Fitting a nanobody to a ribonuclease P protein

The surface we are looking at is a mostly helical patch on the protein component of ribonuclease P from Rikenellaceae. It mixes nonpolar side chains with charged and polar ones, and our binder, a nanobody, covers it with its CDR loops. Every structure here is a computed model of the pair, and every binding outcome is a prediction from such models, not a measurement.

Here is the target: MTKVERLHTEGKKYYSYPYRLYVLDNTDGDADETVISVPKKIFKRAVKRNLVRRRTREALRHIKKECPDFAGKDILMVYTANEILEYGKIAECLSNALAKVAQGA

Here is the starting nanobody: QVQLQESGGGLVQAGGSLRLSCAASGGSIFNYMMAWFRQAPGKAREFAAGITRIGYETDYEDSVKGRFTISRDNAKNTMYLQMNSLKPEDTAVYYCAATTGTGIAELRSPGTYFYWGKGTQVTVSS

Predicted complex (target, then binder):
């Protein structure tokens, strides 16, 4: 079973616009894994999907630097908006979603 | 769970400046949107300024806009209010507050804030 399949099947679900998150504790002793999914049905062009992925990954890196409480977790992040949000907005929205994870644990 | 403590209040002449700090303990301010409220003698507690979790969005009451700047340093677990061009009508007790809300529309509503500091007095003399 792939990590993505395990996250989708067994992960705890959180929603905060524009992200749907699936979260598992990383108990395998390997490095934490983050998978960012941008649905092709919403963005047909790869350049747009890659832009959203890049902004999301950079925002996550910033958030983890400020709040290390997310260490030890594997996360699937699914972007659900039909527009490409600016970086600052992505960072703010992702922080809202991850605050739910920190409090929901 | 999070405890908030304001500092930096005092007496200042009109036109002067003060910087308020709100230090947090018992939890990370990353988990909260935060705001400053103020209460003048004989008046209701009123929103002054608010800031989202990473500071991408801020909001200000019209009477302080352009004069007050809210900021936060999540690494130092502290929020700030820089107050410039102070007027006698800015005289109030200033409270910092924290909420688990997620939308900028929730910044102004005192009912969404569960964690409050004890307040710091700001007095602006003529």
């Amino acid at each position: 079973m792939t990590k993505v399949e395990r996250l989708h099947t067994e992960g705890k679900k959180y929603y905060s616009y524009p992200y749907r998150l699936y979260v598992l504790d990383n108990t395998d002793g390997d490095a934490d894994e983050t998978v960012i999914s941008v649905p092709k049905k919403i963005f047909k062009r790869a350049v747009k999907r890659n832009l959203v992925r890049r902004r999301t990954r950079e925002a996550l890196r910033h958030i983890k630097k400020e709040c290390p409480d997310f260490a030890g977790k594997d996360i699937l992040m699914v972007y659900t908006a039909n527009e490409i949000l600016e970086y600052g907005k992505i960072a703010e929205c992702l922080s809202n979603a991850l605050a739910k994870v920190a409090q929901g644990a | 769970q999070v405890q908030l403590q304001e500092s930096g209040g005092g007496l200042v002449q009109a036109g002067g400046s003060l910087r308020l700090s709100c230090a947090a303990s018992g939890g990370s301010i990353f988990n909260y949107m935060m705001a400053w409220f103020r209460q003048a003698p004989g008046k209701a507690r009123e929103f002054a300024a608010g800031i989202t979790r990473i500071g991408y969005e801020t909001d200000y009451e019209d009477s302080v806009k352009g004069r007050f700047t809210i900021s936060r340093d999540n690494a130092k677990n502290t929020m700030y209010l820089q107050m410039n061009s102070l007027k006698p009508e800015d005289t109030a007790v200033y409270y910092c507050a924290a909420t688990t809300g997620t939308g900028i529309a929730e910044l102004r509503s005192p009912g969404t804030y569960f964690y409050w500091g004890k307040g710091t007095q700001v007095t602006v003399s003529s």

Numbering is sequential along each chain and follows no antibody scheme. At the start, Phe30 in the binder's CDR1 lies against target Ile63, Cys67, Phe70 and Ser95. CDR2 gathers around target Glu92, and CDR3 reaches target Asn96. Each variant makes one change to the parent, meaning the best binder so far.

We begin in CDR3 with p.Thr100Asn, which leaves predicted affinity about the same. Threonine and asparagine both just graze target Gln103, so this exchange of small polar side chains probably has little to act on. Binder Arg53 adds contact with target Asn96, but the parent stays.

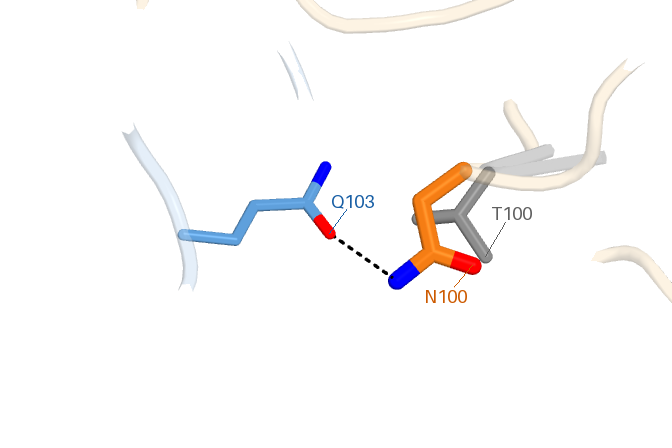
The change p.Thr100Asn beside target Gln103, with the old side chain in gray, the new one in orange and the target's residues in blue. Dashes in these pictures mark polar contacts in a single prediction; the description keeps to bonds found in a majority of the models.

In CDR2, p.Tyr56Pro is predicted to destabilize the complex severely. The tyrosine hydrogen-bonds to target Glu86, rests against Gly88, Lys89 and Glu92, and bonds to Glu92 through its backbone. The variant cannot be placed reliably. Proline lacks both the aromatic ring and a backbone NH, and either loss could matter.

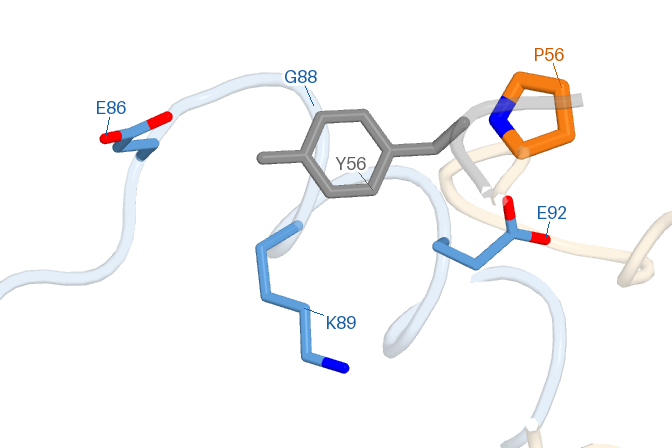
The change p.Tyr56Pro, laid onto the parent's pose, with target Glu86, Gly88, Lys89 and Glu92.

Over in CDR1, p.Phe30Arg underperforms the parent in silico. There is no trustworthy arrangement of this complex to inspect. The phenylalanine covers target Ile63, Cys67 and Phe70, however, and a charged group is probably a poor match for that nonpolar patch.

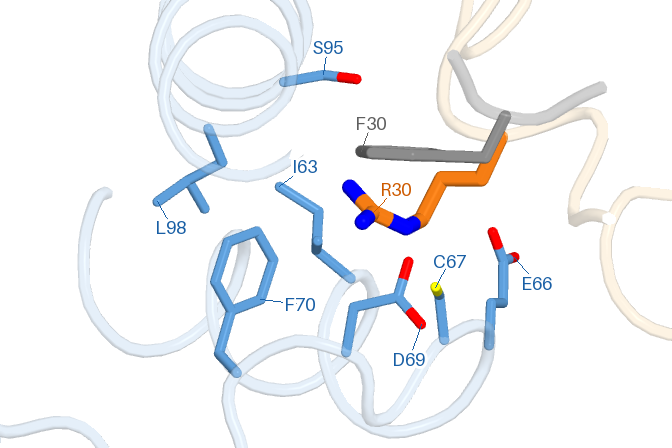
The change p.Phe30Arg among target Ile63, Glu66, Cys67, Asp69 and Phe70.

With p.Thr52Asn in CDR2, predicted affinity decreases sharply. Threonine both touches target Glu92 and hydrogen-bonds to it, while the variant's binding geometry is uncertain. Asparagine can also donate a hydrogen bond, but its longer reach may not suit the space.

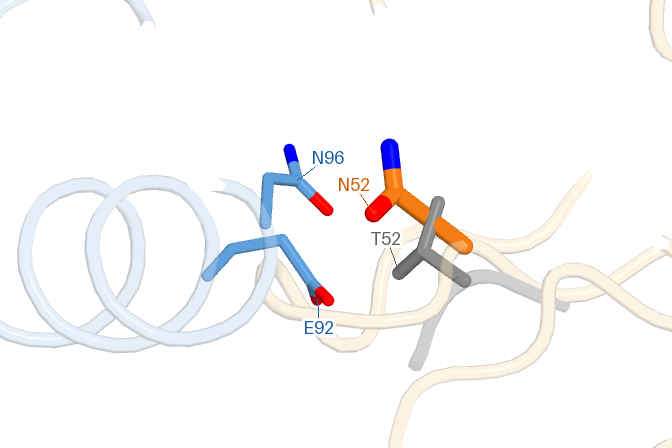
The change p.Thr52Asn, overlaid on the parent's pose, near target Glu92 and Asn96.

In the same loop, p.Gly55Ala underperforms by a wide margin in silico. The glycine only brushes target Glu92, yet adding a methyl group leaves no dependable model of the complex. The loop may need a backbone conformation that favors glycine, or there may be no room for a side chain.

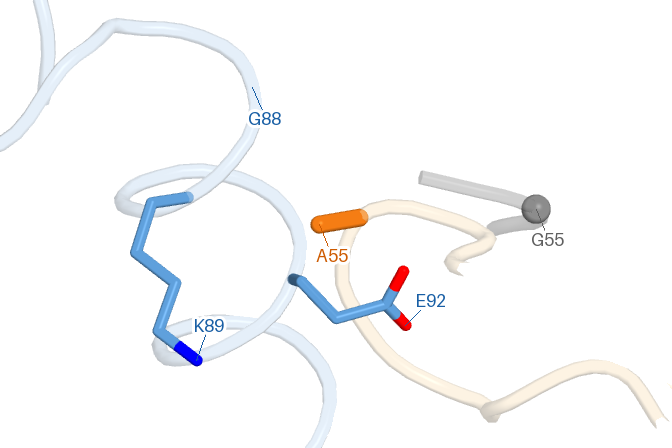
The change p.Gly55Ala, set on the parent's pose, with target Gly88, Lys89 and Glu92.

Back in CDR1, p.Asn31Leu is predicted to stabilize the complex. Asparagine hardly reaches target Ala99, Ala102 and Gln103, whereas leucine settles against Ala99 and Gln103. It plausibly buries a stretch of helix that was only loosely covered. This variant becomes the parent.

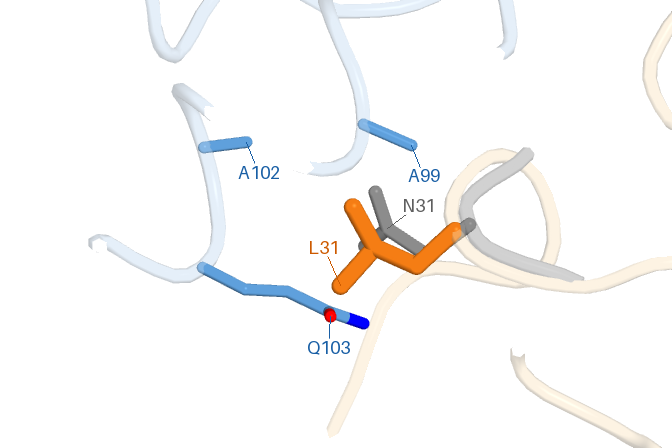
The change p.Asn31Leu facing target Ala99, Ala102 and Gln103.

Next door, p.Phe30Lys decreases predicted affinity. Lysine keeps contact with target Cys67 and forms a salt bridge with Asp69, but gives up Ile63, Phe70, Ser95 and Ala99. The binder's framework residue Asn74 also loses its hydrogen bond to target Glu66. The new charge pair apparently cannot repay those losses.

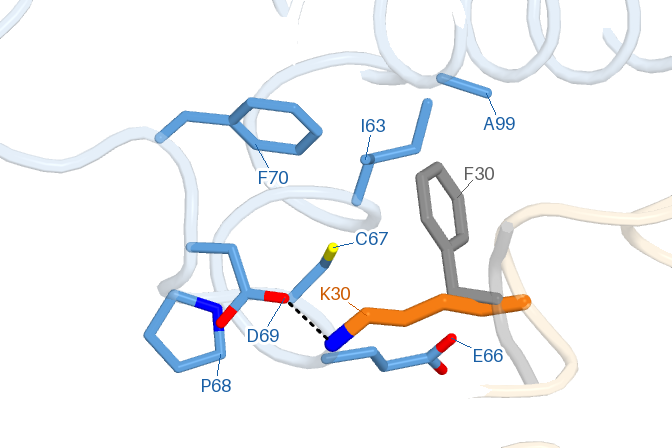
The change p.Phe30Lys with target Ile63, Glu66, Cys67, Asp69 and Phe70.

The CDR2 variant p.Tyr56Leu underperforms in silico. Leucine still meets target Gly88 and Glu92 and keeps its backbone bond, but the hydrogen bond to Glu86 and the contact with Lys89 are gone. Binder Arg53 and Ile54 also lose their backbone bonds to target Glu92, suggesting that tyrosine helps seat the whole loop.

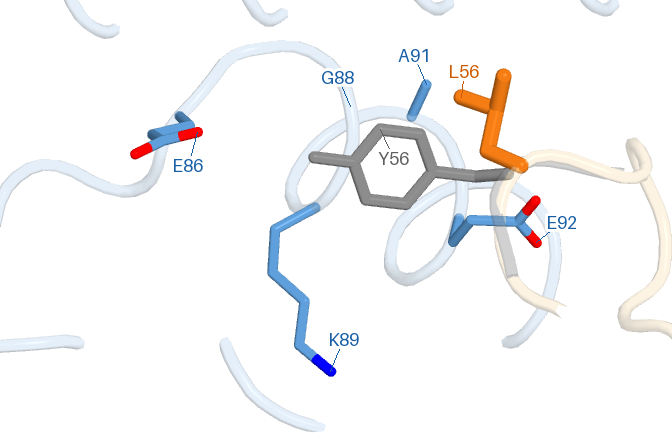
The change p.Tyr56Leu beside target Glu86, Gly88, Lys89 and Glu92.

Removing a methyl group with p.Thr52Ser is predicted to destabilize the complex. Serine preserves the hydrogen bond and contact with target Glu92, but its neighbors shift. Binder Tyr56 loses its bond to target Glu86 and its contact with Lys89, and binder Glu57 comes near the like-charged target Glu92. New contacts with target Tyr87 and Leu98 do not make up the difference. The methyl may help hold the loop in register.

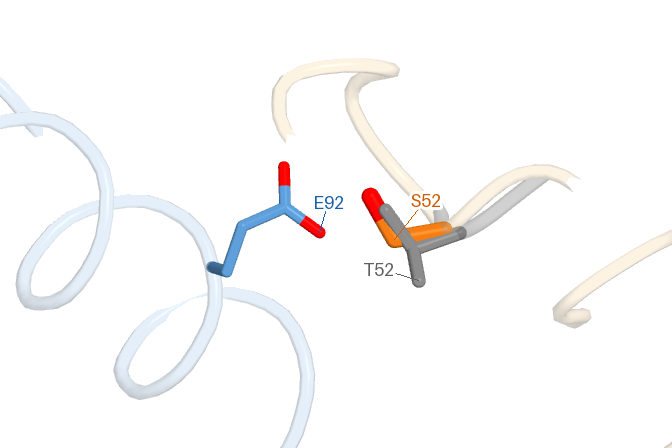
The change p.Thr52Ser next to target Glu92.

With p.Phe30Met in CDR1, predicted affinity increases. Methionine lies against target Glu66 and Cys67, a smaller footprint than the ring's, and binder Asn74 lets go of target Glu66. Elsewhere, though, binder Leu31 reaches target Phe70, binder Ile54 reaches target Ser95, and binder Gly55 gains a backbone hydrogen bond to target Glu92. A flexible nonpolar chain may let the surrounding loops settle better. We carry this change forward alongside Leu31.

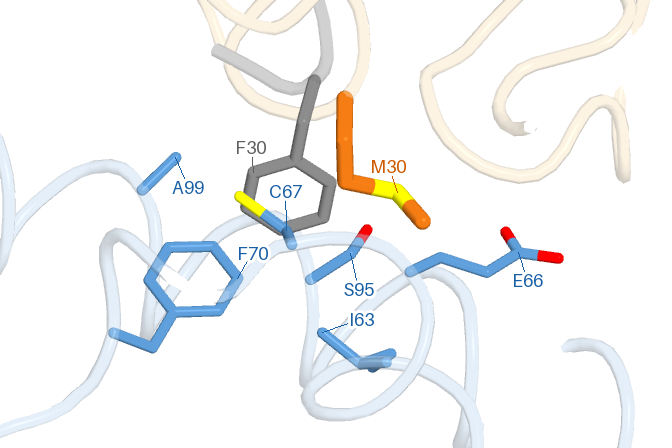
The change p.Phe30Met among target Ile63, Glu66, Cys67, Phe70, Ser95 and Ala99.

In CDR3, p.Thr102Asp performs on a par with the parent in silico and is not kept. Either side chain leans on target Asn96, so this contact seems to tolerate a negative charge without profiting from it.

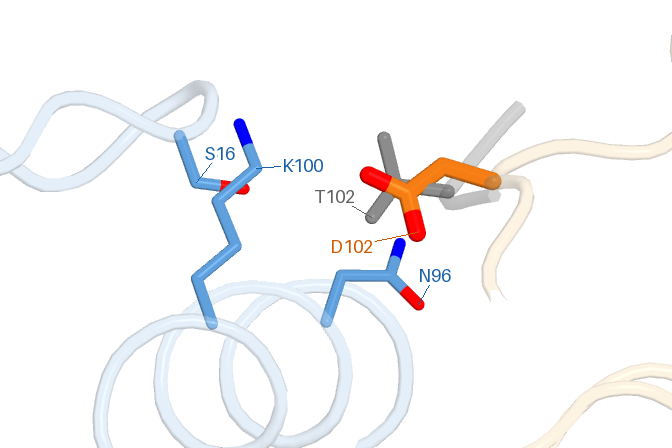
The change p.Thr102Asp with target Ser16, Asn96 and Lys100.

Predicted affinity is essentially unmoved by p.Ile54Leu in CDR2. Leucine retains the contacts with target Ala91, Glu92 and Ser95, and both it and binder Met30 now touch target Ile63. In exchange, binder Leu31 leaves target Phe70, and binder Gly55 and Tyr56 lose hydrogen bonds to target Glu92 and Glu86, respectively. Gains and losses seem to cancel, and the parent stands.

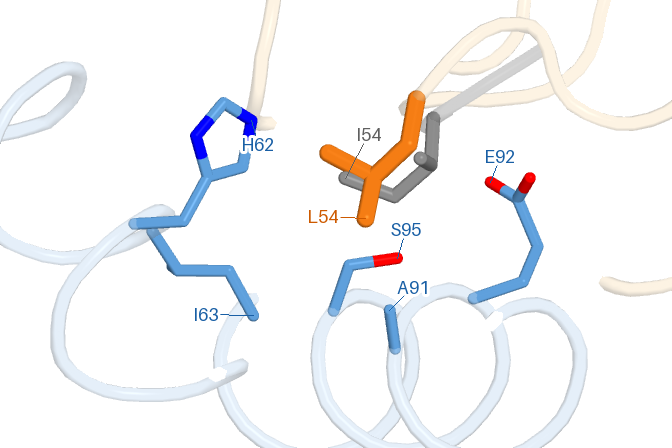
The change p.Ile54Leu near target Ile63, Ala91, Glu92 and Ser95.

One position earlier, p.Arg53Leu is predicted to destabilize the complex greatly. Arginine stretches along target Ser95, Asn96 and Ala99, hydrogen-bonding to Asn96 and, through its backbone, to Glu92. We have no reliable placement for the variant, but leucine is shorter and has no polar tip, so it probably cannot do the same job.

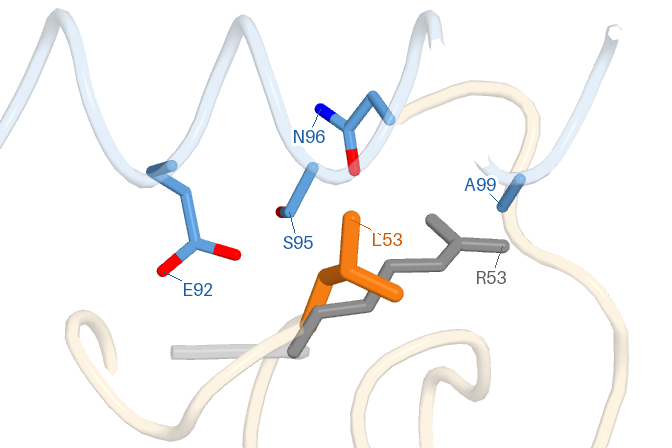
The change p.Arg53Leu, superimposed on the parent's pose, with target Glu92, Ser95, Asn96 and Ala99.

The change p.Gly55His brings a steep decrease in predicted affinity. In this parent the glycine backbone bonds to target Glu92, and with histidine the docking becomes uncertain. Since even alanine fares badly here, the trouble probably lies in having a side chain at all.

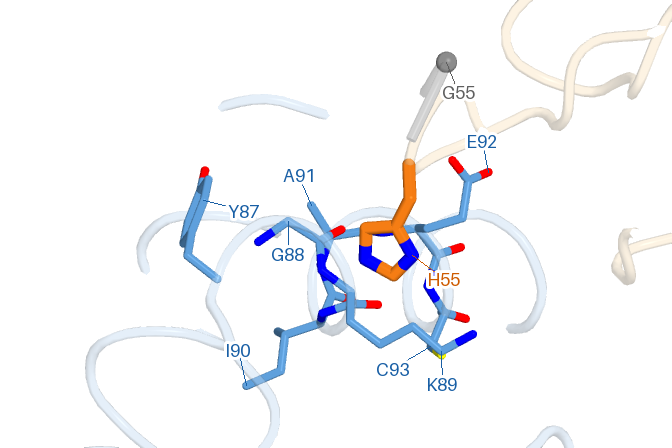
The change p.Gly55His, laid onto the parent's pose, beside target residues Tyr87 through Cys93.

Trimming the neighboring side chain with p.Tyr56Ala gives a variant that underperforms in silico. Alanine keeps the backbone bond and contact with target Glu92 but no longer reaches Glu86, Gly88 or Lys89. As with leucine, the backbone interaction seems insufficient without the ring and its hydroxyl.

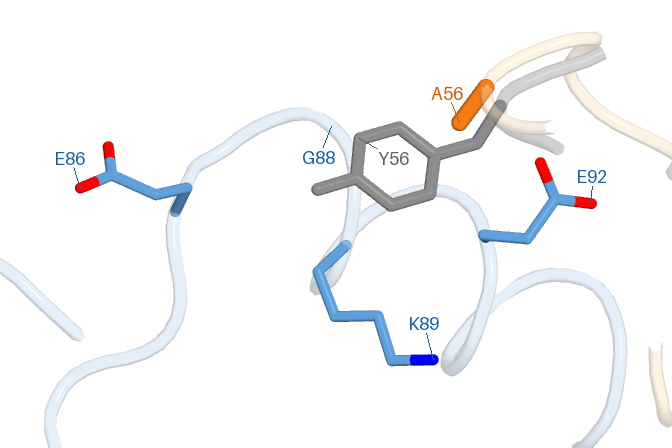
The change p.Tyr56Ala with target Glu86, Gly88, Lys89 and Glu92.

Also in CDR2, p.Ile54Val outperforms the parent in silico. Valine stays against target Ala91 and Glu92, holds the backbone bond, and drops the contact with Ser95, while binder Met30 gains target Ile63. Unlike leucine, the smaller residue costs no neighboring hydrogen bonds, which may explain the benefit. Val54 joins Met30 and Leu31 in the parent.

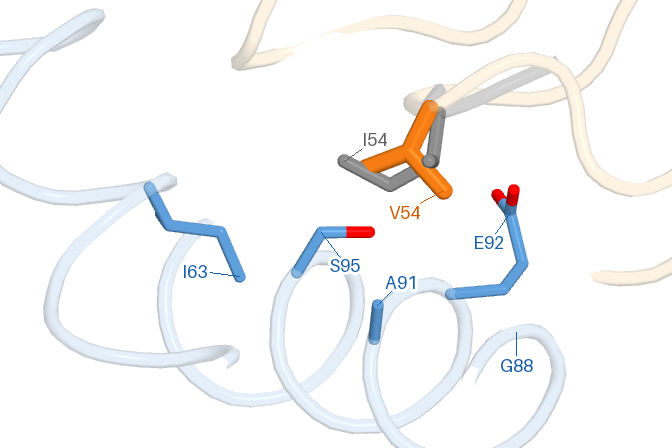
The change p.Ile54Val near target Ile63, Gly88, Ala91, Glu92 and Ser95.

Predicted affinity decreases dramatically with p.Thr52Leu. Leucine still touches target Glu92 but cannot hydrogen-bond to it, leaving a bulky nonpolar group beside a carboxylate. Together with asparagine and serine, this suggests that the site needs both threonine's hydroxyl and its compact, branched shape.

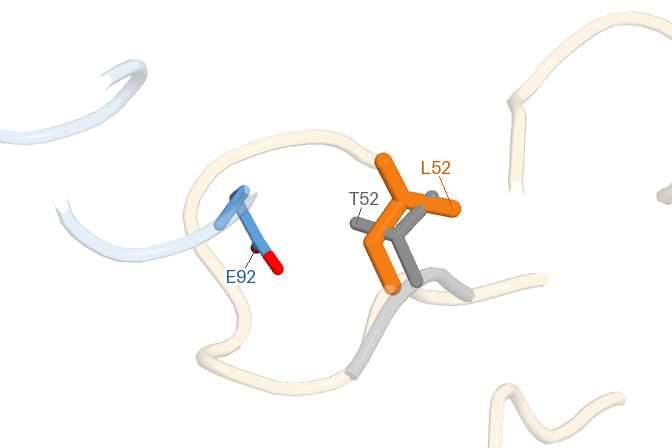
The change p.Thr52Leu beside target Glu92.

Restoring the original CDR1 residue with p.Met30Phe is predicted to destabilize the complex. Methionine now covers target Ile63, Glu66, Cys67 and Phe70, and the ring trades Glu66 for Ser95 and Ala99. Binder Leu31 gains target Gln103 but loses Phe70, and binder Arg53 sits less closely against target Asn96. Again, the wider footprint seems to come at the neighbors' expense.

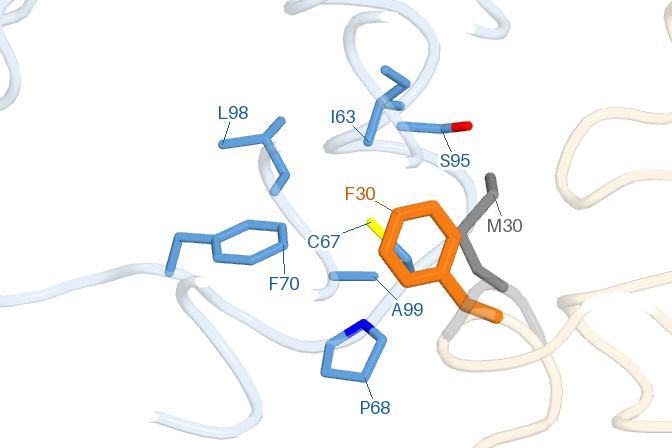
The change p.Met30Phe among target Ile63, Cys67, Phe70, Ser95 and Ala99.

In CDR2, p.Gly55Asn heavily underperforms in silico. The parent's glycine bonds to target Glu92 through its backbone, while the variant finds no convincing binding mode. Asparagine can often stand in for glycine in turns, so this result may point to crowding as well as backbone geometry.

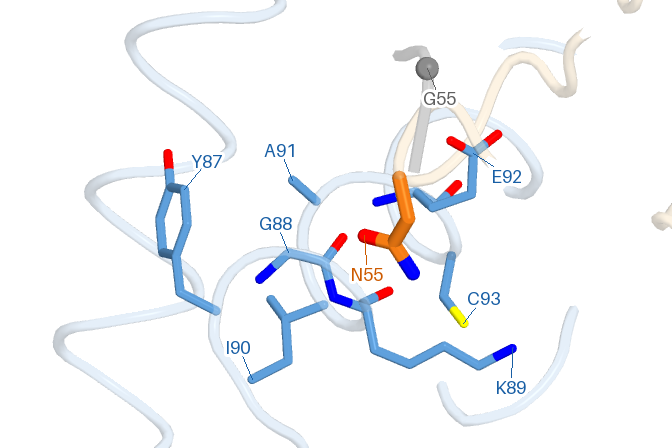
The change p.Gly55Asn, overlaid on the parent's pose, with target residues Tyr87 through Cys93.

The best design overall carries p.Phe30Met, p.Asn31Leu and p.Ile54Val. It far outperforms the starting nanobody in silico, and its interface is modeled with confidence.

Here is its sequence: QVQLQESGGGLVQAGGSLRLSCAASGGSIMLYMMAWFRQAPGKAREFAAGITRVGYETDYEDSVKGRFTISRDNAKNTMYLQMNSLKPEDTAVYYCAATTGTGIAELRSPGTYFYWGKGTQVTVSS

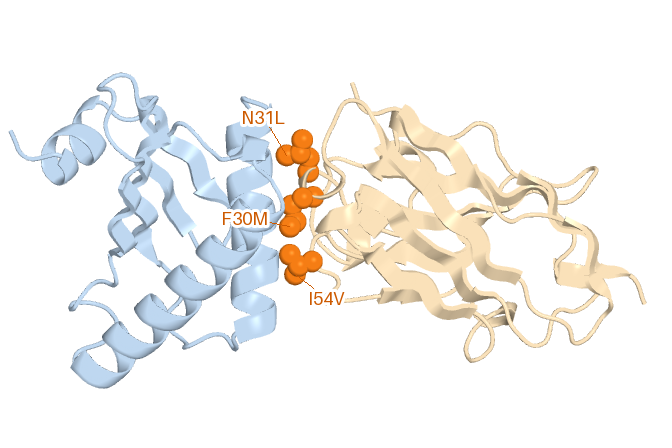
The whole final complex, with the target in pale blue, the binder in pale orange and the side chains that differ from the start as orange spheres.

So what does this target want from a binder? The predictions favor a CDR2 fitted closely around target Glu92, with hydrogen bonds from the side chain of binder Thr52 and the backbone of positions 53 through 56. Within that loop they favor threonine at 52, arginine at 53 to reach target Asn96, a compact valine at 54, glycine at 55, and tyrosine at 56 to cover target Gly88 and Lys89 and bond to Glu86.

In CDR1, they favor nonpolar side chains that share the surface well: a flexible methionine at 30 over target Ile63, Cys67 and Phe70, and leucine at 31 against target Phe70 and Ala99. The changes tried in CDR3 make little predicted difference. On the binder, the predictions argue against a positive charge at 30, any side chain at 55, and giving up the shape or hydrogen-bonding groups of Thr52, Arg53 and Tyr56.